A histidine, set between a tyrosine and a glutamine, recurs in the helical repeats of this target, a tetratricopeptide repeat protein from Streptomyces. The starting design was an 81-residue minibinder that the modelling could not place reliably on it. Every structure and binding effect described here was computed, not measured.

Target sequence: YHELGVVAQDRGRLEDAEDWYRKSLTINEDLDNRHGMASTYHQLGVVAQLRGRLEDAEDWYRKSLTINEDLDNRPGMASTYHQLGVVAQLRGRLEDAEDWYRKSLTI

Starting binder sequence: SRLAEILRSPAMQELVENNPELMNSELTLILLADQADADAEGGDEDEAIERFIEAIRHNFGGFISDETLERMIRIAESFLN

The predicted pose of the binder on its target:
């Protein structure tokens, strides 16, 4: 599979992206920037998902969701519900995926 | 690809460079574009652009200002047709 060669190249960039987002998270925590924290958690979820670490991706997305709920950031909740649906689908949990997608559409 | 042209375009580069909300988003945008290209049936470039726009909404909606999000989407839409 030539796709495995493409994935190997992207893994180096994904590790760099994770490092940047973890540094950003530390800065946002020091500044008590809750909106920035939610955004950074969401981006860490995307990176983990692309690395194939679906359990880690779900954990990151749930942290973002918790902050979005506290902020009443409904568009951010919708985006995060959608990504939780994608992760559930990739894990073969299709009923859970449907529930997440419905939450994204109704919020 | 057309999505690579969108990402290299002066408008998209300026938007990403001038908006702190988009700091470190370039890799995410590249990866979303690659997925949209892979998902488009038969390499249909308009379908790929529409899928990329949907991915942008789902990834950045609620995390960046509506103004910045819509500017990004309009840049991508300008490559349709």
């Amino acid at each position: 599979y030539h796709e495995l060669g493409v994935v190997a190249q992207d893994r180096g960039r994904l590790e760099d992206a994770e490092d940047w987002y973890r540094k950003s998270l530390t800065i946002n925590e020091d500044l008590d920037n809750r909106h920035g924290m939610a955004s950074t958690y969401h981006q860490l979820g995307v990176v983990a998902q692309l690395r194939g670490r679906l359990e880690d991706a779900e954990d990151w997305y749930r942290k973002s969701l918790t902050i979005n709920e506290d902020l009443d950031n409904r568009p951010g909740m919708a985006s995060t519900y959608h990504q939780l649906g994608v992760v559930a689908q990739l894990r073969g949990r299709l009923e859970d995926a449907e529930d997440w997608y419905r939450k994204s559409l109704t919020i | 690809s057309r999505l690579a042209e969108i990402l290299r375009s002066p408008a998209m580069q300026e938007l990403v460079e001038n908006n702190p909300e988009l700091m470190n988003s370039e890799l995410t945008l590249i990866l979303l574009a690659d997925q949209a290209d892979a998902d488009a049936e038969g390499g249909d470039e308009d379908e790929a652009i529409e899928r990329f726009i949907e991915a942008i909404r789902h990834n950045f909606g609620g995390f960046i200002s509506d103004e910045t999000l819509e500017r990004m989407i309009r840049i991508a839409e300008s490559f349709l047709n």

## Variant 1

Thr28Ser shortened a side chain in the binder's third helix, and Gly61Ala added a methyl group in a loop. Neither original residue had a known partner. Basically, the pair pushed predicted binding nowhere. The binder still had no settled position, and the starting design was kept.

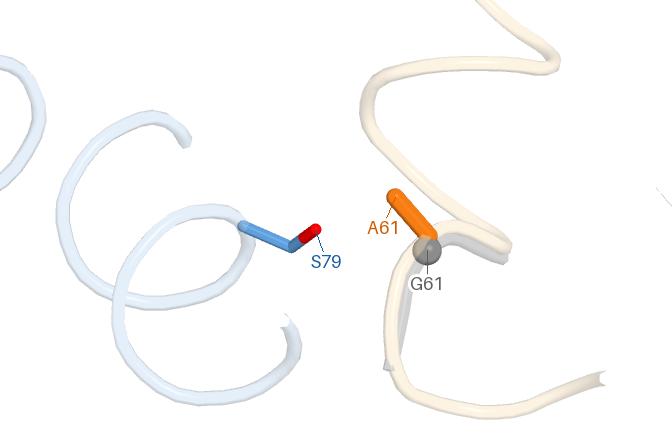
Gly61Ala near target Ser79, with the old side chain in gray, the new one in orange and target residues in blue. In every panel, a dashed line is a polar contact in that particular model; the discussion ignores those that don't recur across predictions.

## Variant 2

Ile30Val trimmed helix 3 and Phe63Ala removed a ring from the loop, both at positions without established contacts. By the model's reckoning, this was a weaker binder than the starting design. No dependable complex emerged to show why.

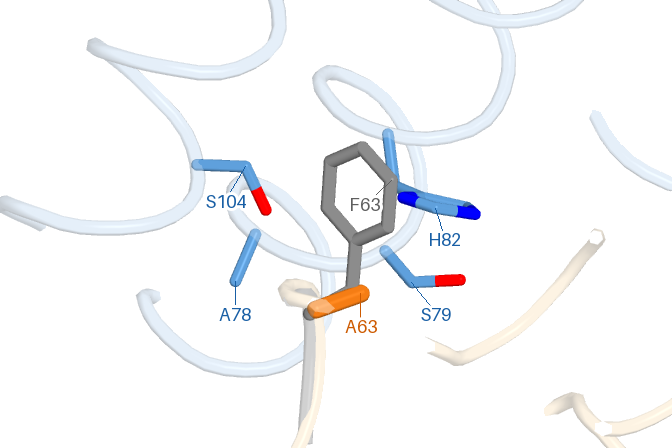
Phe63Ala, with the old binder laid onto the new pose, near target Ala78, Ser79, His82 and Ser104.

## Variant 3

Leu27Trp put a large ring on helix 3, and Phe63His made the loop's ring smaller and more polar. The old residues had no defined contacts. The swaps were predicted to leave a poorer binder, whose placement was again too uncertain to interpret.

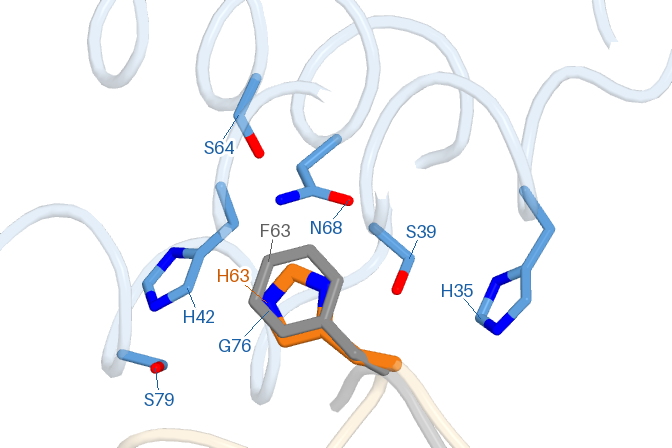
Phe63His among target His35, Ser39, His42 and Asn68.

## Variant 4

Phe63Trp alone enlarged the same loop residue, still without a known partner. Predicted binding worsened. The binding mode remained unresolved, but extra aromatic surface here was evidently not enough.

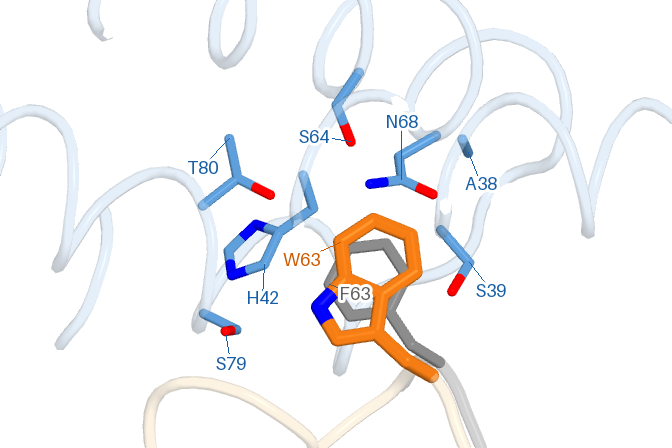
Phe63Trp among target Ala38, Ser39, His42 and Thr80.

## Variant 5

Ser25Leu and Thr28Ser changed two helix 3 residues about a turn apart, neither with assignable contacts. The pair greatly boosted predicted affinity and became the best design so far.

The binder now had a well-defined position. Leu25 rested against target Gln43, while Ser28 hydrogen-bonded to target Tyr21 and Gln43, with a further backbone bond to Tyr21. Leucine favors helices and offers nonpolar surface, and may have helped seat the serine beside its partners. Thr28Ser had brought no gain alongside Gly61Ala, which hinted that the leucine mattered, but neither swap was tested alone.

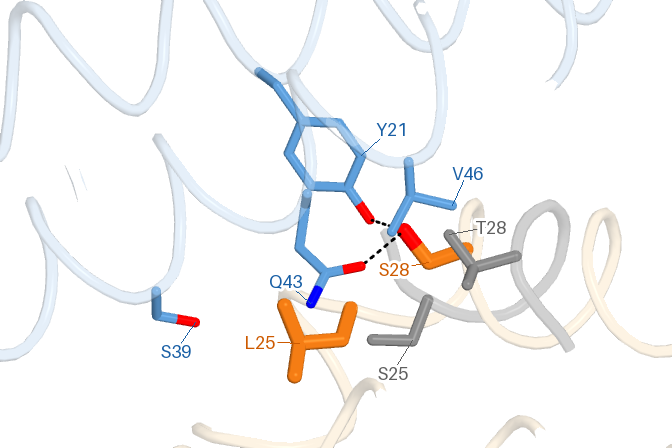
Ser25Leu and Thr28Ser beside target Tyr21, Ser39, Gln43 and Val46.

## Variant 6

Leu31Ala cut back a side chain lying against target Arg13 and Leu14, and His58Asn replaced a helix 4 ring that leaned on target His82. The computed verdict was much weaker binding than for the best design so far. The binder lost its defined position, perhaps because two separate patches gave up packing at once.

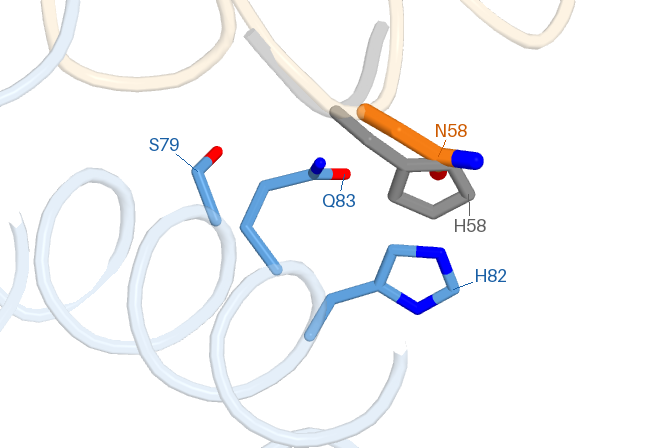
His58Asn near target Ser79, His82 and Gln83.

## Variant 7

Leu31Val shortened the same leucine at target Arg13 and Leu14, while Leu32Phe enlarged a neighbor that only grazed target Val46. Basically, the swaps pushed predicted binding downward.

Phe32 did pack against Val46, but Val31 reached only Leu14, and binder Phe63 lost touch with target Asn68. The added packing apparently did not pay for the shorter reach and a possible shift of the binder.

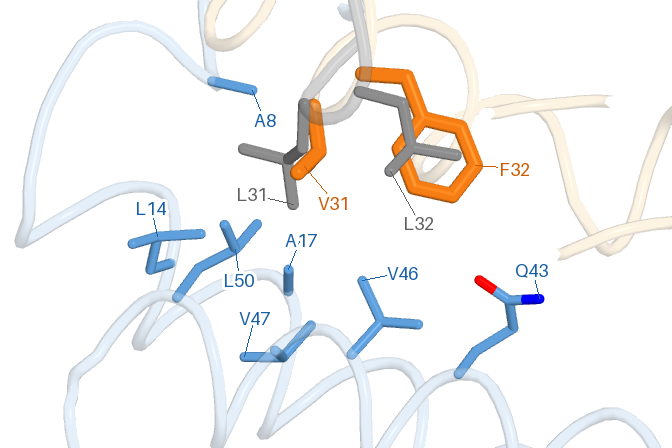
Leu31Val and Leu32Phe near target Leu14, Val46, Val47 and Leu50.

## Variant 8

Leu27Ile altered a residue nestled against target Ala17 and Trp20, and Leu32Val shrank the one brushing target Val46. The model rated this a weaker binder than the best design so far.

Both new residues kept the old contacts. In helix 4, however, binder His58 gained a backbone hydrogen bond to target His42, while binder Asn59 lost its bond to His42 and its packing on target Val46 and Gln83. Two β-branched residues, less comfortable in a helix than leucine, may have nudged the interface out of register.

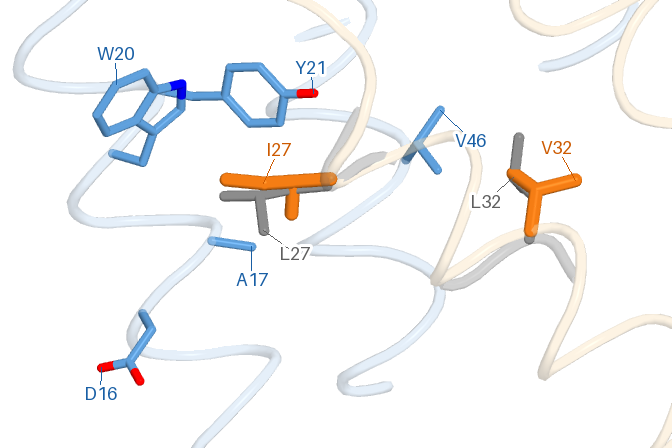
Leu27Ile and Leu32Val near target Ala17, Trp20, Tyr21 and Val46.

## Variant 9

Asn24Ala removed an amide in helix 3 that made only glancing contact with target Trp20 and Tyr21. The swap was predicted to give a better binder and was carried forward.

Ala24 touched those rings just as lightly, but binder Asn59 gained packing against target His42. The local contacts did not explain the gain. Alanine's greater preference for helices may have steadied this part of the binder.

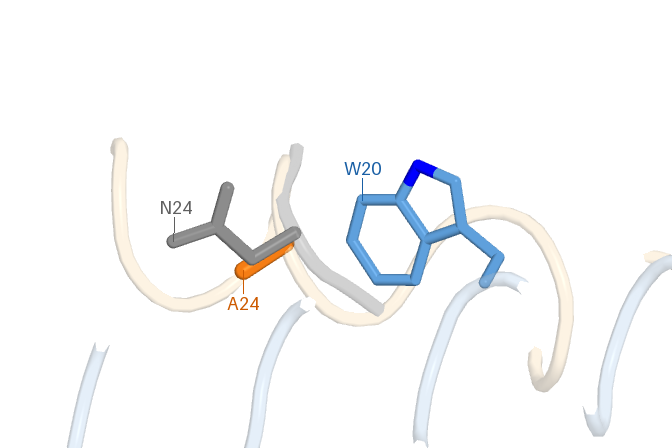
Asn24Ala beside target Trp20.

## Variant 10

His58Asn was paired with Asn59Glu. Binder His58 had rested on target His82. Binder Asn59 had hydrogen-bonded to target His42, made a backbone bond with Gln43, and packed against His42, Val46 and Gln83. Predicted binding worsened sharply.

No reliable complex remained. A longer, charged glutamate probably fitted poorly where a neutral amide had been so enclosed, although the loss of His58 could also have contributed.

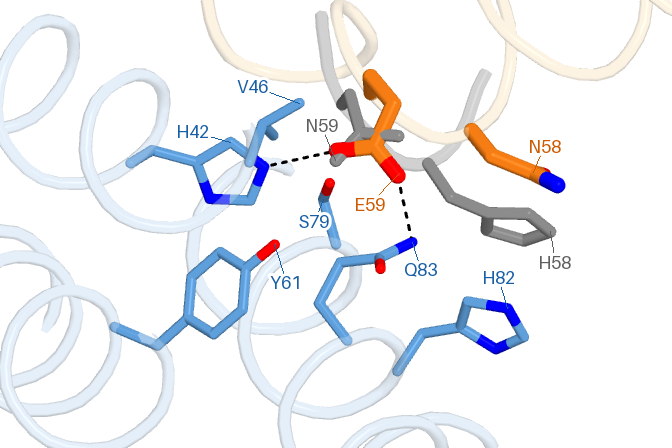
His58Asn and Asn59Glu near target His42, Val46, His82 and Gln83.

## Variant 11

Asp34Tyr replaced a helix 3 residue that formed a salt bridge with target Arg13, and His58Asn again removed the ring against target His82. The pair severely compromised predicted affinity.

Tyr34 packed on target Ala8 with no salt bridge, and Asn58 both touched and hydrogen-bonded to His82. Binder Glu26 and Leu27 picked up target Tyr1 and Tyr21, respectively, but Leu27 left target Trp20, and binder Asn59 lost target Val46 and its backbone bond to Gln43. The new contacts seemingly could not replace the charge pair and the original seating.

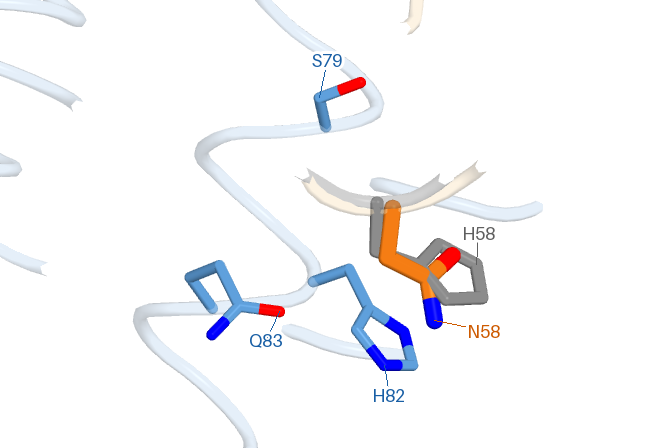
His58Asn beside target Ser79, His82 and Gln83.

## Variant 12

Leu31Phe enlarged the residue on target Leu14, and Asn59Gln lengthened the amide held among target His42, Gln43, Val46 and Gln83. The computed result was far weaker binding than for the best design so far.

The model could no longer place the binder with confidence. Glutamine kept asparagine's chemistry, so its extra length may have been the problem, or the ring at position 31 may have been too bulky.

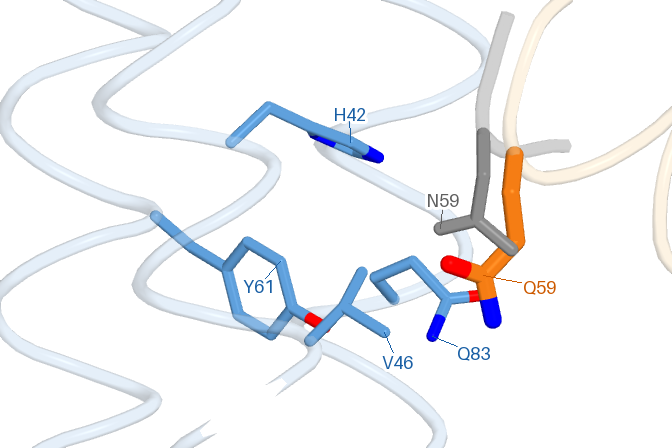
Asn59Gln among target His42, Val46, Tyr61 and Gln83.

## Variant 13

Asn59Leu made the partner of target His42 nonpolar. Gly61Tyr put a ring on a loop residue whose backbone hydrogen-bonded to target Ser79. Basically, the two pushed predicted binding steeply downward.

The complex became uncertain. Leucine could not supply the side-chain bond to His42, and tyrosine may have denied the loop a close approach or a backbone shape open to glycine.

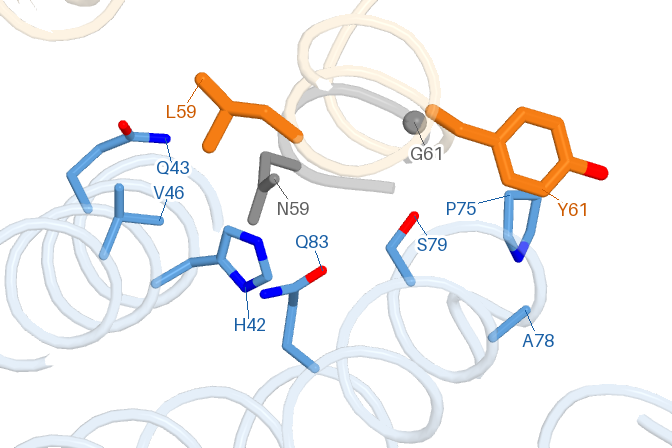
Asn59Leu and Gly61Tyr near target His42, Gln43, Ser79 and Gln83.

## Variant 14

Ser28Ala deleted the hydroxyl that bonded to target Tyr21 and Gln43, and Leu31Tyr replaced the leucine on target Leu14. By the model's reckoning, this was a much weaker binder than the best design so far.

No trustworthy arrangement was found. Lost hydrogen bonds, crowding by the tyrosine, or both could have been responsible.

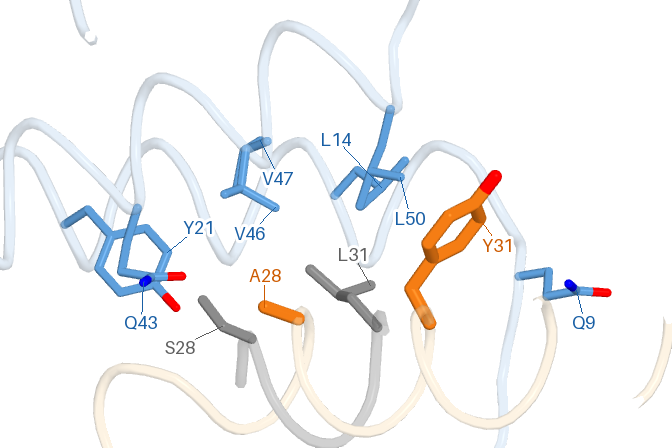
Ser28Ala and Leu31Tyr near target Leu14, Tyr21, Gln43 and Val47.

## Variant 15

Leu25Tyr and Ser28Phe put rings in place of the leucine lying on target Gln43 and the serine bonded to target Tyr21 and Gln43. They were predicted to leave a far poorer binder.

The binding mode dissolved into uncertainty. Phenylalanine lacked serine's hydroxyl, and two large rings probably held helix 3 away from the target.

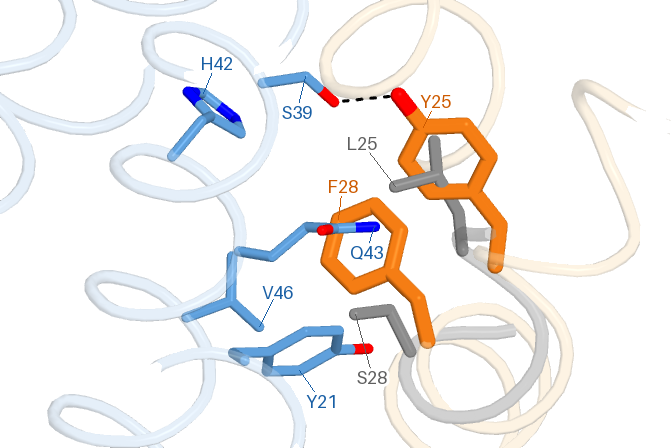
Leu25Tyr and Ser28Phe near target Tyr21, His42, Gln43 and Val46.

## Variant 16

Asn19Asp changed a loop residue with no persistent target contact. Phe63Tyr added a hydroxyl to the ring packed against target Ala38, Ser39, His42, Asn68 and Gly76. Predicted binding improved, and both swaps were kept.

Asp19 likewise had no steady partner. Tyr63 retained the packing on Ala38, Ser39, His42 and Gly76 and formed hydrogen bonds with target His42, Ser64, Asn68 and Thr80. Tyrosine plausibly matched a pocket that wanted both a ring and a polar tip. That fitted the poorer predictions with alanine, histidine and tryptophan, though those came on the starting design, and a contribution from Asp19 could not be excluded.

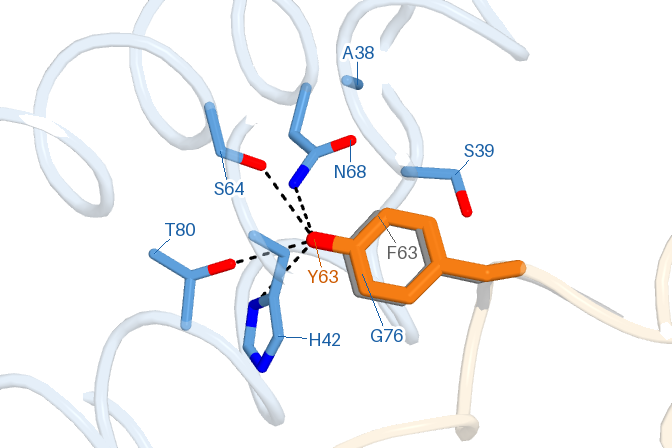
Phe63Tyr among target Ser39, His42, Ser64, Asn68 and Thr80.

## Variant 17

Glu26Pro replaced a helix 3 residue resting on target Leu4, and Phe60Trp enlarged a helix 4 residue that just brushed target Gln43. The swaps heavily compromised predicted affinity.

The binder no longer docked convincingly. Proline may have distorted helix 3, and tryptophan may have crowded its surroundings.

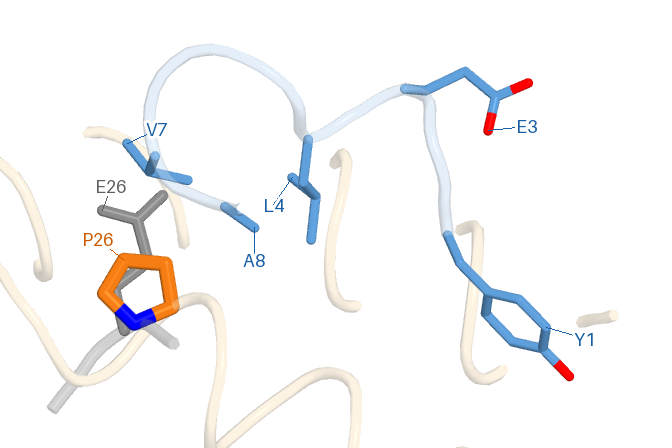
Glu26Pro near target Tyr1, Glu3, Leu4 and Val7.

## The resulting design

Variant 16 was the best overall, carrying Asn19Asp, Asn24Ala, Ser25Leu, Thr28Ser and Phe63Tyr. It was predicted to bind far better than the starting design, with a confidently modelled interface.

Final binder sequence: SRLAEILRSPAMQELVENDPELMALELSLILLADQADADAEGGDEDEAIERFIEAIRHNFGGYISDETLERMIRIAESFLN

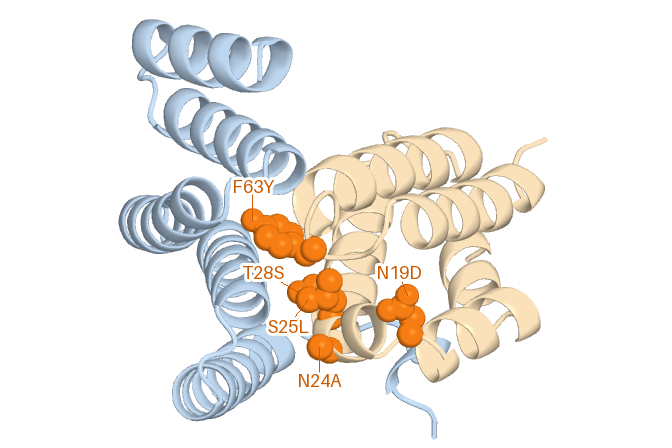
The whole final complex, with the target in pale blue, the binder in pale orange and side chains that differ from the start as orange spheres.

## What the target wanted

Along binder helix 3, the predictions favored a small hydroxyl at position 28 for target Tyr21 and Gln43, surrounded by medium-sized aliphatic residues. These were Leu25 on target Gln43, Leu27 on Ala17 and Trp20, and Leu31 on Leu14, with helix-friendly Ala24 nearby. Binder Glu26, Ile30 and Gln35 added packing on target Leu4, Glu3 and Leu50, respectively.

Around target His42, the predictions favored a short, neutral amide at binder position 59 and a tyrosine at 63, both hydrogen-bonding to that histidine. Binder His58 lay against target His82, and the backbones of binder Gly61 and Gly62 bonded to target Ser79 and Asn73.

The predictions went against aromatic rings at positions 25, 28, 31 and 61, trimming Leu31, proline or added β-branching in helix 3, and replacing Asp34, His58 or Asn59. These cautions came from paired swaps, so no single swap could be blamed.